A tryptophan sits in one of the target's helices, in a site it shares with an arginine, a short stretch of threonine, valine and proline, and several acidic side chains. The target is the bacterial plasmid maintenance system killer protein, and facing it is a helical minibinder of 94 residues.

Target sequence: MKIRNVIHKGLRRFIEEDDASGLQSAFVPKLRRIISFLQDMEQEEELRTVPSWKAHQLTGDRKGTWSLFVTKNWRLTFRIDRTEIEIIDLDYEDYH

Starting binder: PLSTEELERRVRELFAELRPKLLAAIDRGESALGLFLAGVLKFDDPEEQEALAINLMKFVRVASNPDATPEQRAASFQQQNEAVLEFLRERAAQ

Backbone model:
């Protein structure tokens, strides 16, 4: 799917410029694998094929937002525009 | 922990077991998710599970394309099997 916009600045540089300097180097390989998968993804159900990503949709005020596990402290979050078939508001969130 | 040779053998066996089941599910328009999870969860290490799932999904995307030839399906299957084996070899070398 096309990634329309990226909220996290370090992740945006990584995706747009292949510049990982805004990310922790230990997690860059996993982030690269997840981002590559998202770019190649055709249907959102594919997110559930990788058990370690613990893919789920959030509830409440963030209803419809996907969350993927990166580390115990970090998540990738995004929405999917089902009309344009695009990923929107891709973010890399600190999770305490 | 299994040796790299043992892990490679298990990967080849998993791919060979899943291929006919995945193709049958694709040809019937059925979900492959249960087949993925049942196969991938046979491996305990999350990085092995991730590599397997990602590369099996790449095969499924090619095989699900109505324009894909039998030759393209076979080439994709082999390519994704080798990608997992290369991941295991590279990890073992570190």
């Amino acid at each position: 799917m096309k990634i329309r916009n990226v909220i996290h600045k370090g992740l945006r540089r990584f995706i747009e410029e292949d510049d990982a300097s805004g990310l922790q180097s230990a997690f860059v390989p996993k982030l690269r694998r997840i981002i590559s998968f998202l770019q190649d993804m055709e249907q959102e159900e594919e997110l559930r094929t990788v058990p370690s990503w613990k893919a789920h949709q959030l509830t409440g005020d963030r209803k419809g937002t996907w969350s993927l596990f990166v580390t115990k402290n970090w998540r990738l979050t995004f929405r999917i525009d089902r009309t344009e078939i695009e990923i929107i508001d891709l973010d890399y969130e600190d999770y305490h | 922990p299994l040796s790299t040779e043992e892990l490679e053998r298990r990967v080849r066996e998993l791919f060979a077991e899943l291929r006919p089941k995945l193709l049958a599910a694709i040809d019937r328009g059925e979900s492959a998710l249960g087949l993925f999870l049942a196969g991938v969860l046979k491996f305990d290490d999350p990085e092995e599970q991730e590599a397997l799932a990602i590369n099996l999904m790449k095969f499924v995307r090619v095989a699900s394309n109505p324009d894909a030839t039998p030759e393209q399906r076979a080439a994709s299957f082999q390519q994704q099997n080798e990608a997992v084996l290369e991941f295991l070899r590279e990890r073992a070398a570190q």

All structures and binding effects described here are computed predictions, and none has been measured.

In the starting model, the binder's loop residue L33 and its helix 2 residues F36, L37, V40 and L41 cover the target's R48, T49 and P51. Binder helix 3 presents E50, A53, I54, M57 and R61 to a surface that runs from the target's W53 and R33, past F37, to D40 and E46. Each mutant is compared with the baseline, meaning the best design so far, beginning with this one.

Does the P46S and A53Y mutant outperform the baseline? In binder helix 3, P46 grazes the target's S52, and A53 rests against its V50.

No, it is predicted to bind far worse. It finds no reliable position on the target. Tyrosine may be too large for the space alanine occupies, although losing the proline could also matter.

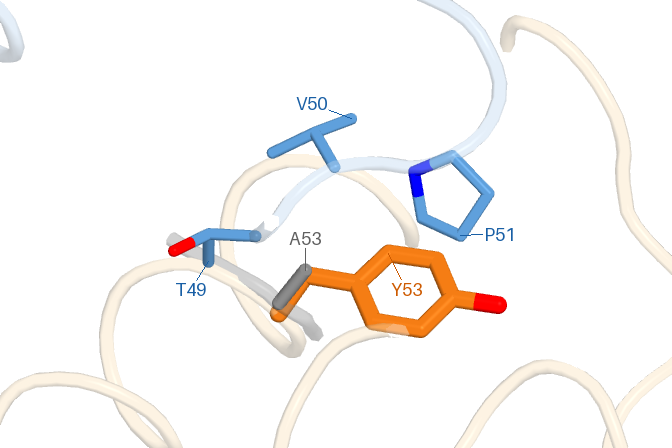
A53Y is shown with the old side chain in gray, the new one in orange, and the target's T49, V50 and P51 in blue. Dashes in these pictures mark polar contacts in a single prediction; the discussion ignores those that don't recur across predictions.

Is the A51R and Q72E mutant worse at binding than the baseline? Neither the binder's A51, in helix 3, nor its Q72, in helix 4, touches the target consistently.

Yes, the prediction is far worse, with no dependable bound arrangement. The original contacts do not explain the loss.

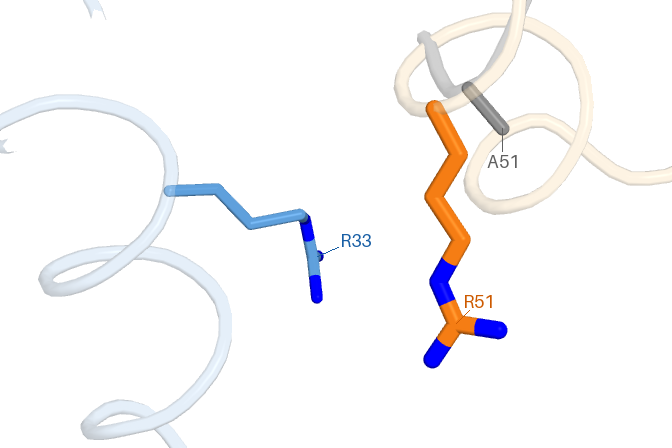
A51R is shown with the target's R33.

What is the call on V11I with M57N: keep, cut or indifferent? The binder's V11, in helix 1, has no regular target partner, while M57 lies against the target's F37 and E46.

Cut, because predicted binding falls sharply. The binder's placement becomes uncertain. Shortening the methionine may cost packing in this setting, or the isoleucine may disturb the binder's fold, and the pair cannot tell these apart.

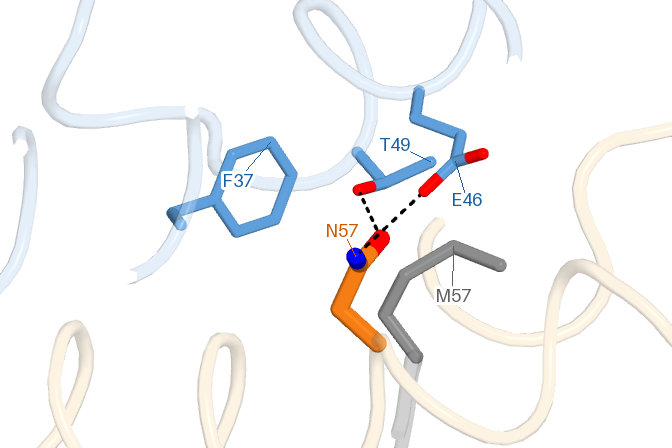
M57N is shown with the target's F37, E46 and T49.

Is it fair to say that E50L with R61L beats the baseline? The binder's E50 forms a salt bridge with the target's R33, hydrogen-bonds to W53, and leans on V50 and W53. The binder's R61 touches the target's D40 and forms a salt bridge with E46.

No, it is expected to fall far short. No convincing complex emerges. Leucine carries no charge and its side chain makes no hydrogen bonds, so the loss of both salt bridges is a likely cause.

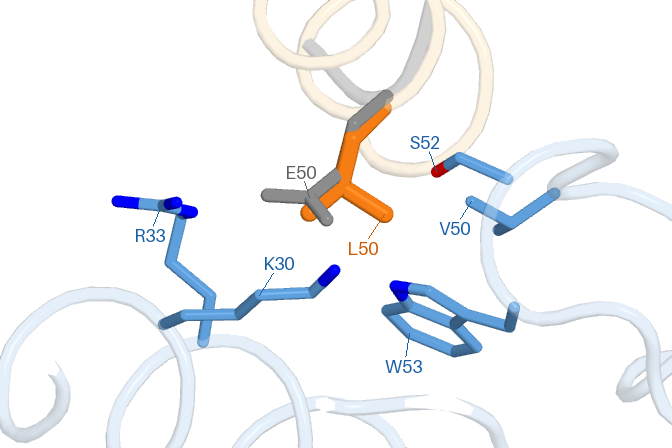
E50L, laid onto the earlier design's pose, is shown with the target's R33, V50 and W53.

Does E50H with M57H bind worse than the baseline? These replace the binder's glutamate beside the target's R33 and W53, and its methionine beside the target's F37 and E46.

Yes, computed binding is much weaker, and the docking is unresolved. Histidine cannot offer an arginine a negative charge, and its rigid ring may fit poorly where a flexible methionine lay.

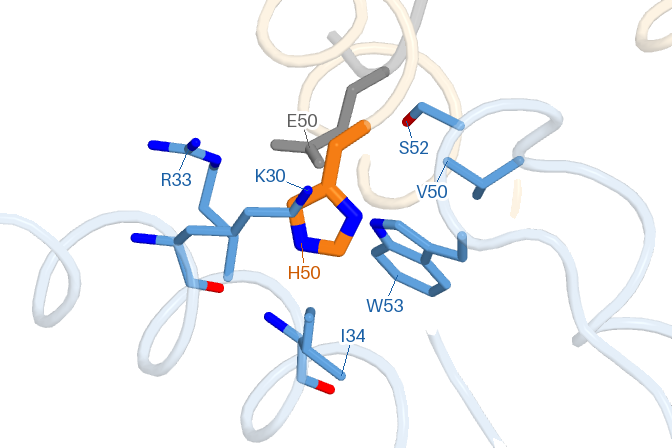
E50H, laid onto the earlier design's pose, is shown with the target's R33, V50 and W53.

Keep, cut or indifferent for L33V with E48V? The binder's L33 reaches from its loop to the target's R48 and T49, while its E48, in helix 3, makes no lasting contact.

Keep, as predicted binding improves greatly, and both replacements enter the baseline. The binder's V33 now meets the target's E45, E46 and T49, and V48 still has no steady partner. The shorter side chain may seat the loop better, and removing a negative charge may help near an acidic surface. Neither can be credited alone.

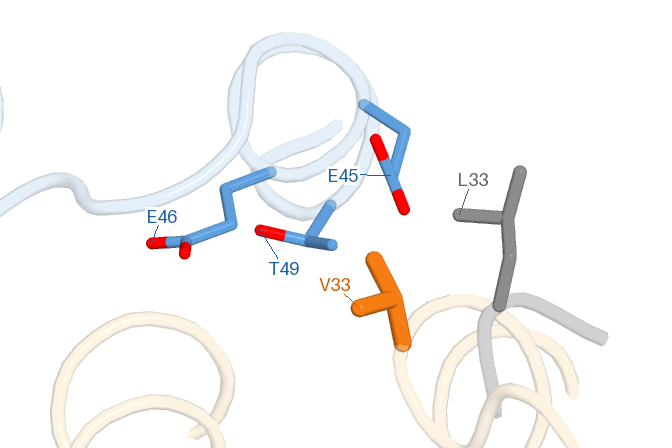
L33V is shown with the target's E45, E46 and T49, with the old binder laid onto the new pose.

Does L37W with E50M outperform this new baseline? The binder's L37 covers the target's P51, and E50 retains its links to the target's R33, V50 and W53.

No, it underperforms by a wide predicted margin, with no trustworthy fit. Methionine has roughly glutamate's reach but lacks its charge, and tryptophan may crowd the target's proline.

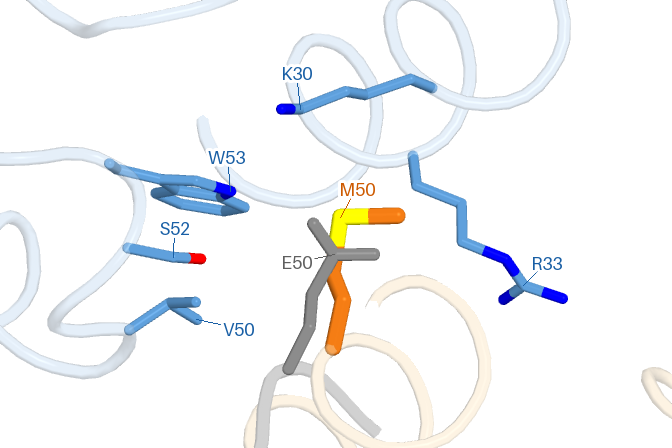
E50M is shown with the target's R33, V50 and W53.

Is F36L with L37S worse than the baseline? These neighbors in binder helix 2 lie against the target's T49 and P51, respectively.

No, the two are predicted to be comparable, and the baseline stays as it is. The binder's L36 still reaches T49, while S37 trades the proline contact for a hydrogen bond to the backbone of the target's R48. That bond may offset the lost packing, and an aromatic ring seems unnecessary at binder position 36.

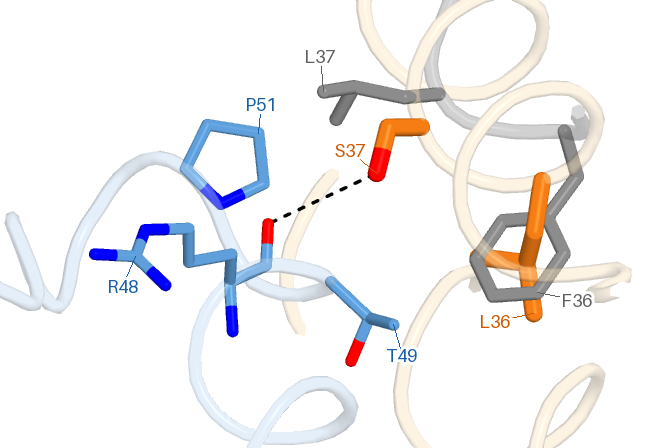
L37S and F36L are shown with the target's R48, T49 and P51.

Should A53T with R61Y be kept, cut or treated as neutral? The binder's A53 sits against the target's V50, and R61 engages the target's D40 and E46.

Cut it, since modelled binding is far poorer. The complex is too uncertain to assign contacts. Threonine's branch may crowd a close approach, while tyrosine gives up the positive charge that suits the acidic patch.

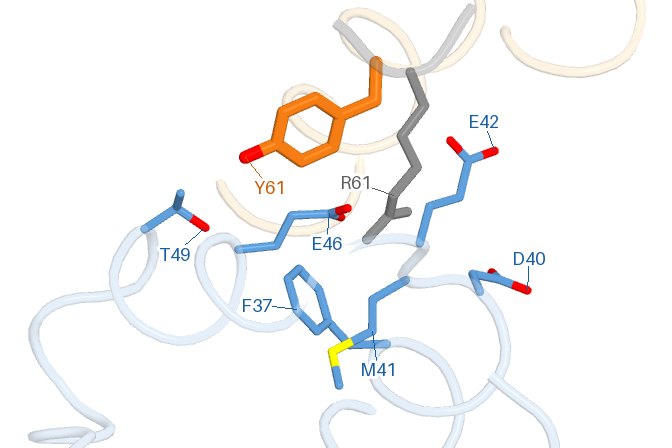
R61Y is shown with the target's F37, D40, E42 and E46.

Would A53Y with R61V improve on the baseline? Again the binder's alanine facing the target's V50 changes along with its arginine facing the target's D40 and E46.

No, it is predicted to do much worse, and it settles into no clear binding mode. Extra bulk at binder position 53 and a short, uncharged side chain at 61 are both plausible causes.

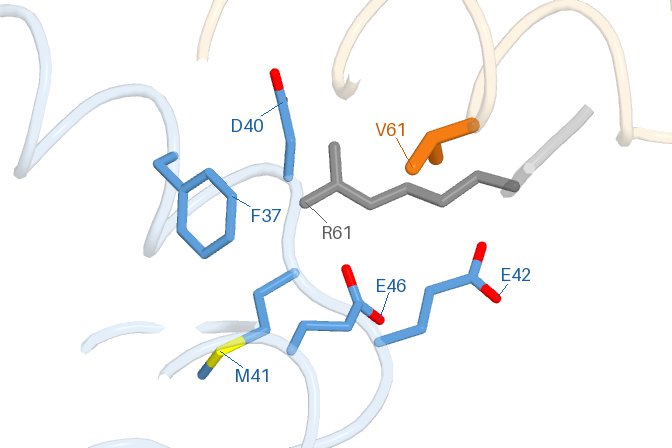
R61V is shown with the target's D40, E42 and E46.

Is Q49E with R61Y a weaker binder than the baseline? The binder's Q49, in helix 3, only brushes the target's P51, whereas R61 holds the salt bridge to the target's E46.

Yes, it is computed to be far weaker. The binder's E49 still skims P51, and Y61 lies against the target's D40 and E46, hydrogen-bonding to the latter. A neutral hydrogen bond may not replace the salt bridge here, and both replacements make the binder more negative, which could be unfavorable at this site.

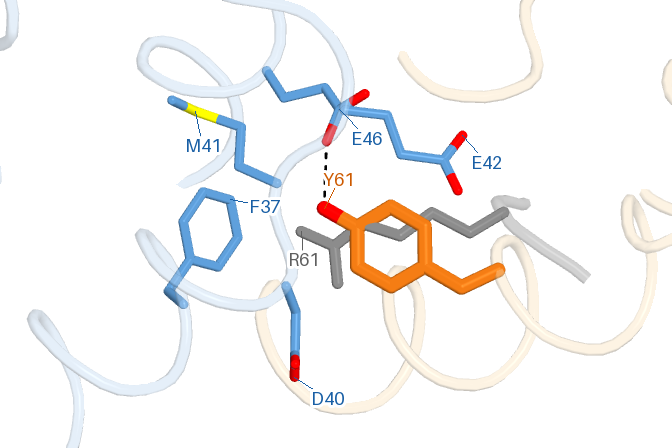
R61Y is shown with the target's D40, M41, E42 and E46.

What is the verdict on M57N with R61H: keep, cut or indifferent? The binder's M57 touches the target's F37 and E46, and R61, one helical turn along, meets the target's D40 and E46.

Keep, because predicted binding improves, and both replacements join the baseline. The binder's N57 stays against F37 and adds a hydrogen bond to the target's T49. H61 touches the target's E42 and E46 and hydrogen-bonds to E46. Meanwhile, the binder's L37 takes over from V33 in contacting T49.

The new hydrogen bonds may outweigh the lost salt bridge. M57N also appeared in a much poorer mutant, with V11I on the starting design, so its company evidently matters.

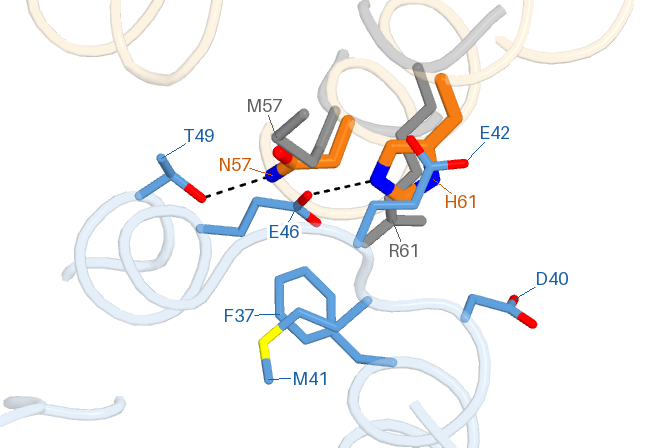
R61H and M57N are shown with the target's F37, E42, E46 and T49.

Can L41F with A53V be said to outperform the baseline? The binder's L41 rests on the target's P51, and A53 on the neighboring V50.

No, its predicted binding is far worse, and its position on the target is ill defined. Both replacements stay hydrophobic but add volume, which suggests that at least one of these spots has little spare room.

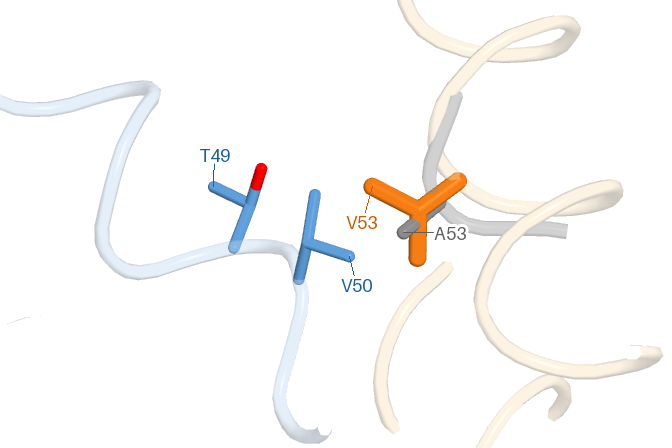
A53V is shown with the target's T49 and V50.

Does A53S with H61R bind worse than the baseline? The binder's A53 adjoins the target's V50, while H61 contacts the target's E42 and hydrogen-bonds to E46.

No, it is predicted to bind better, and it becomes the baseline. The binder's S53 keeps the V50 contact and hydrogen-bonds to the backbone of the target's T49. The restored R61 touches the target's D40 and E42 and regains the salt bridge with E46. Serine probably adds a polar bond at little cost in space, though the gain could come from either replacement.

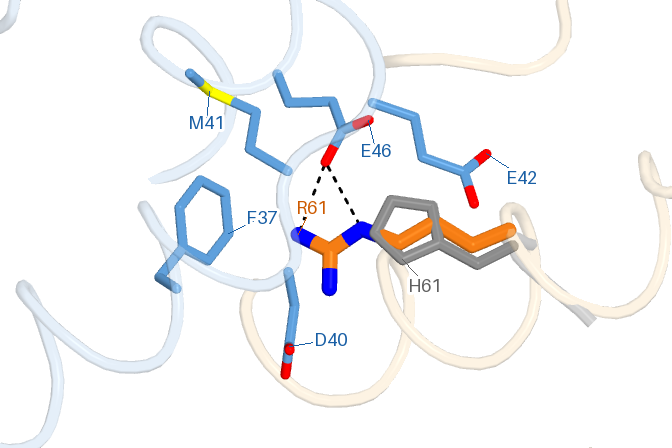
H61R is shown with the target's D40, E42 and E46.

Is N57H with R61K one to keep, cut or call even? The binder's N57 touches the target's F37 and bonds to T49, and R61 spans the target's D40, E42 and E46.

Cut, as expected binding drops steeply. The binder's H57 touches F37, E46 and T49, but its hydrogen bond goes to E46. K61 preserves the salt bridge and bonds to the backbone of D40. Elsewhere, the binder's V33 loses the target's E45 and E46, and L37 loses T49. These reasonable local contacts may come at the expense of the wider fit.

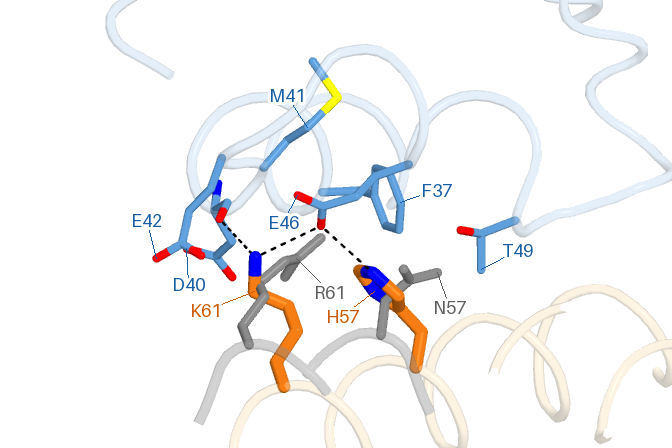
R61K and N57H are shown with the target's F37, D40, E46 and T49.

Does F36S with E50F surpass the baseline? The binder's F36 lies over the target's T49, and E50 pairs with the target's R33 while contacting V50 and W53.

No, the prediction puts it far behind, without a credible bound structure. Serine probably provides too little packing surface, and phenylalanine can make neither the salt bridge nor the hydrogen bond of the glutamate.

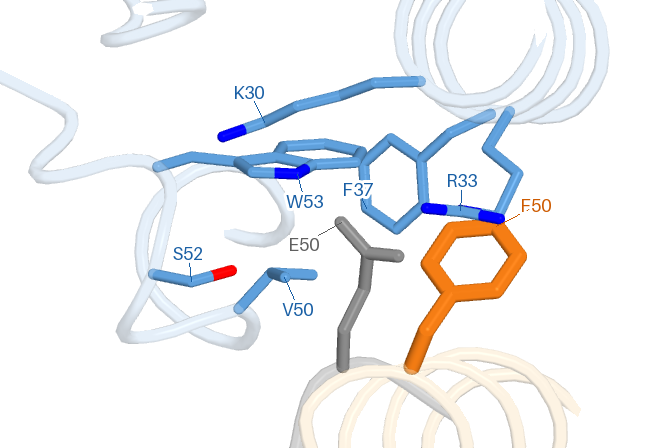
E50F is shown with the target's R33, V50 and W53.

Is L37K with R61L poorer at binding than the baseline? The binder's L37 nestles against the target's T49 and P51, and R61 faces the target's D40, E42 and E46.

Yes, it is modelled as much poorer, and no definite interface can be read. Lysine brings a charge to a largely nonpolar contact, while leucine removes one from the acidic patch. Either mismatch could be responsible.

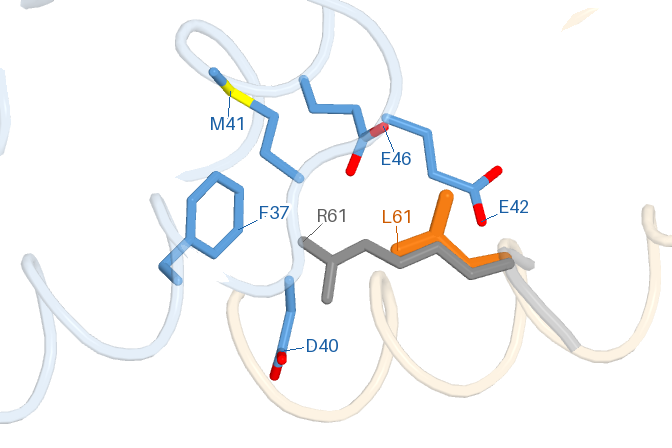
R61L is shown with the target's D40, E42 and E46.

Keep, cut or indifferent for S31A with R61M? The binder's loop residue S31 lightly touches the target's Q43, while R61 contacts the target's D40 and E42 and pairs with E46.

Cut, because predicted binding worsens greatly. The binder's A31 has no consistent partner, and M61 retains only the contact with E42. A long side chain without polar bonding seems insufficient here, although the loop replacement may contribute.

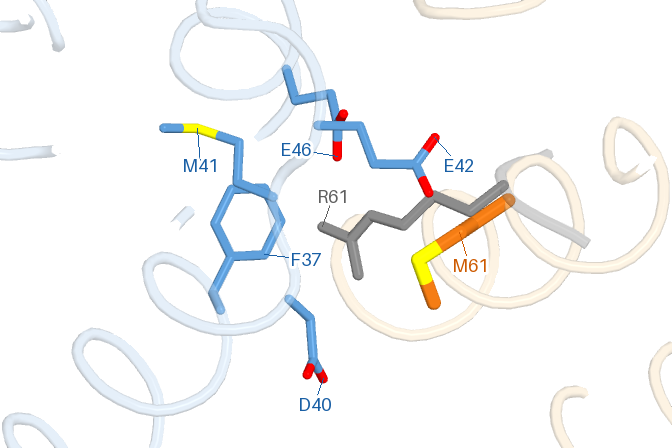
R61M is shown with the target's D40, E42 and E46.

The best design of the series carries L33V, E48V, A53S and M57N, with arginine at position 61 as in the start. It is predicted to bind far better than the starting binder, and its interface is modelled with confidence.

Final binder: PLSTEELERRVRELFAELRPKLLAAIDRGESAVGLFLAGVLKFDDPEVQEALSINLNKFVRVASNPDATPEQRAASFQQQNEAVLEFLRERAAQ

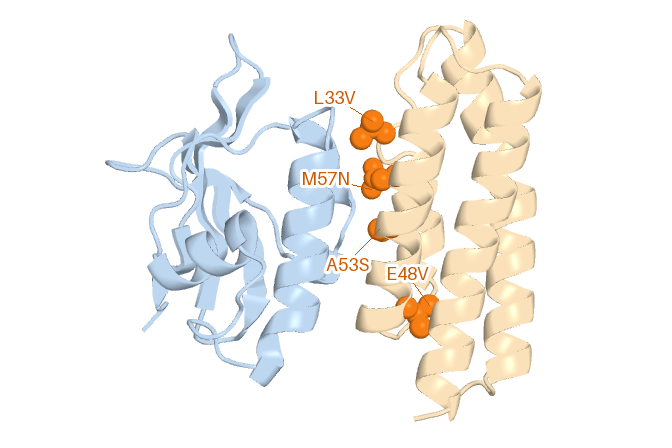
The whole final complex shows the target in pale blue, the binder in pale orange, and the side chains that differ from the start as orange spheres.

The predictions favor a binder whose helix 3 complements the charges at both ends of the site. That means glutamate at binder position 50 for the target's R33 and W53, with I54 lying against the same pair, and arginine at 61 for the target's D40, E42 and E46. Histidine also serves at 61 alongside N57. Between these ends, the favored side chains are compact and polar: serine at 53 and asparagine at 57 both hydrogen-bond to the target's T49 while touching its V50 and F37, respectively.

Beside this helix, the predictions favor hydrophobic cover, with the binder's V33 against the target's E45 and E46, and its F36, L37 and L41 over the target's T49 and P51. Leucine at 36 with serine at 37 is tolerated. Because replacements come in pairs, advice on single positions is inferred, but the predictions argue against losing the glutamate at binder position 50, going larger than serine at 53, putting histidine at 57, and placing tyrosine or a nonpolar side chain at 61.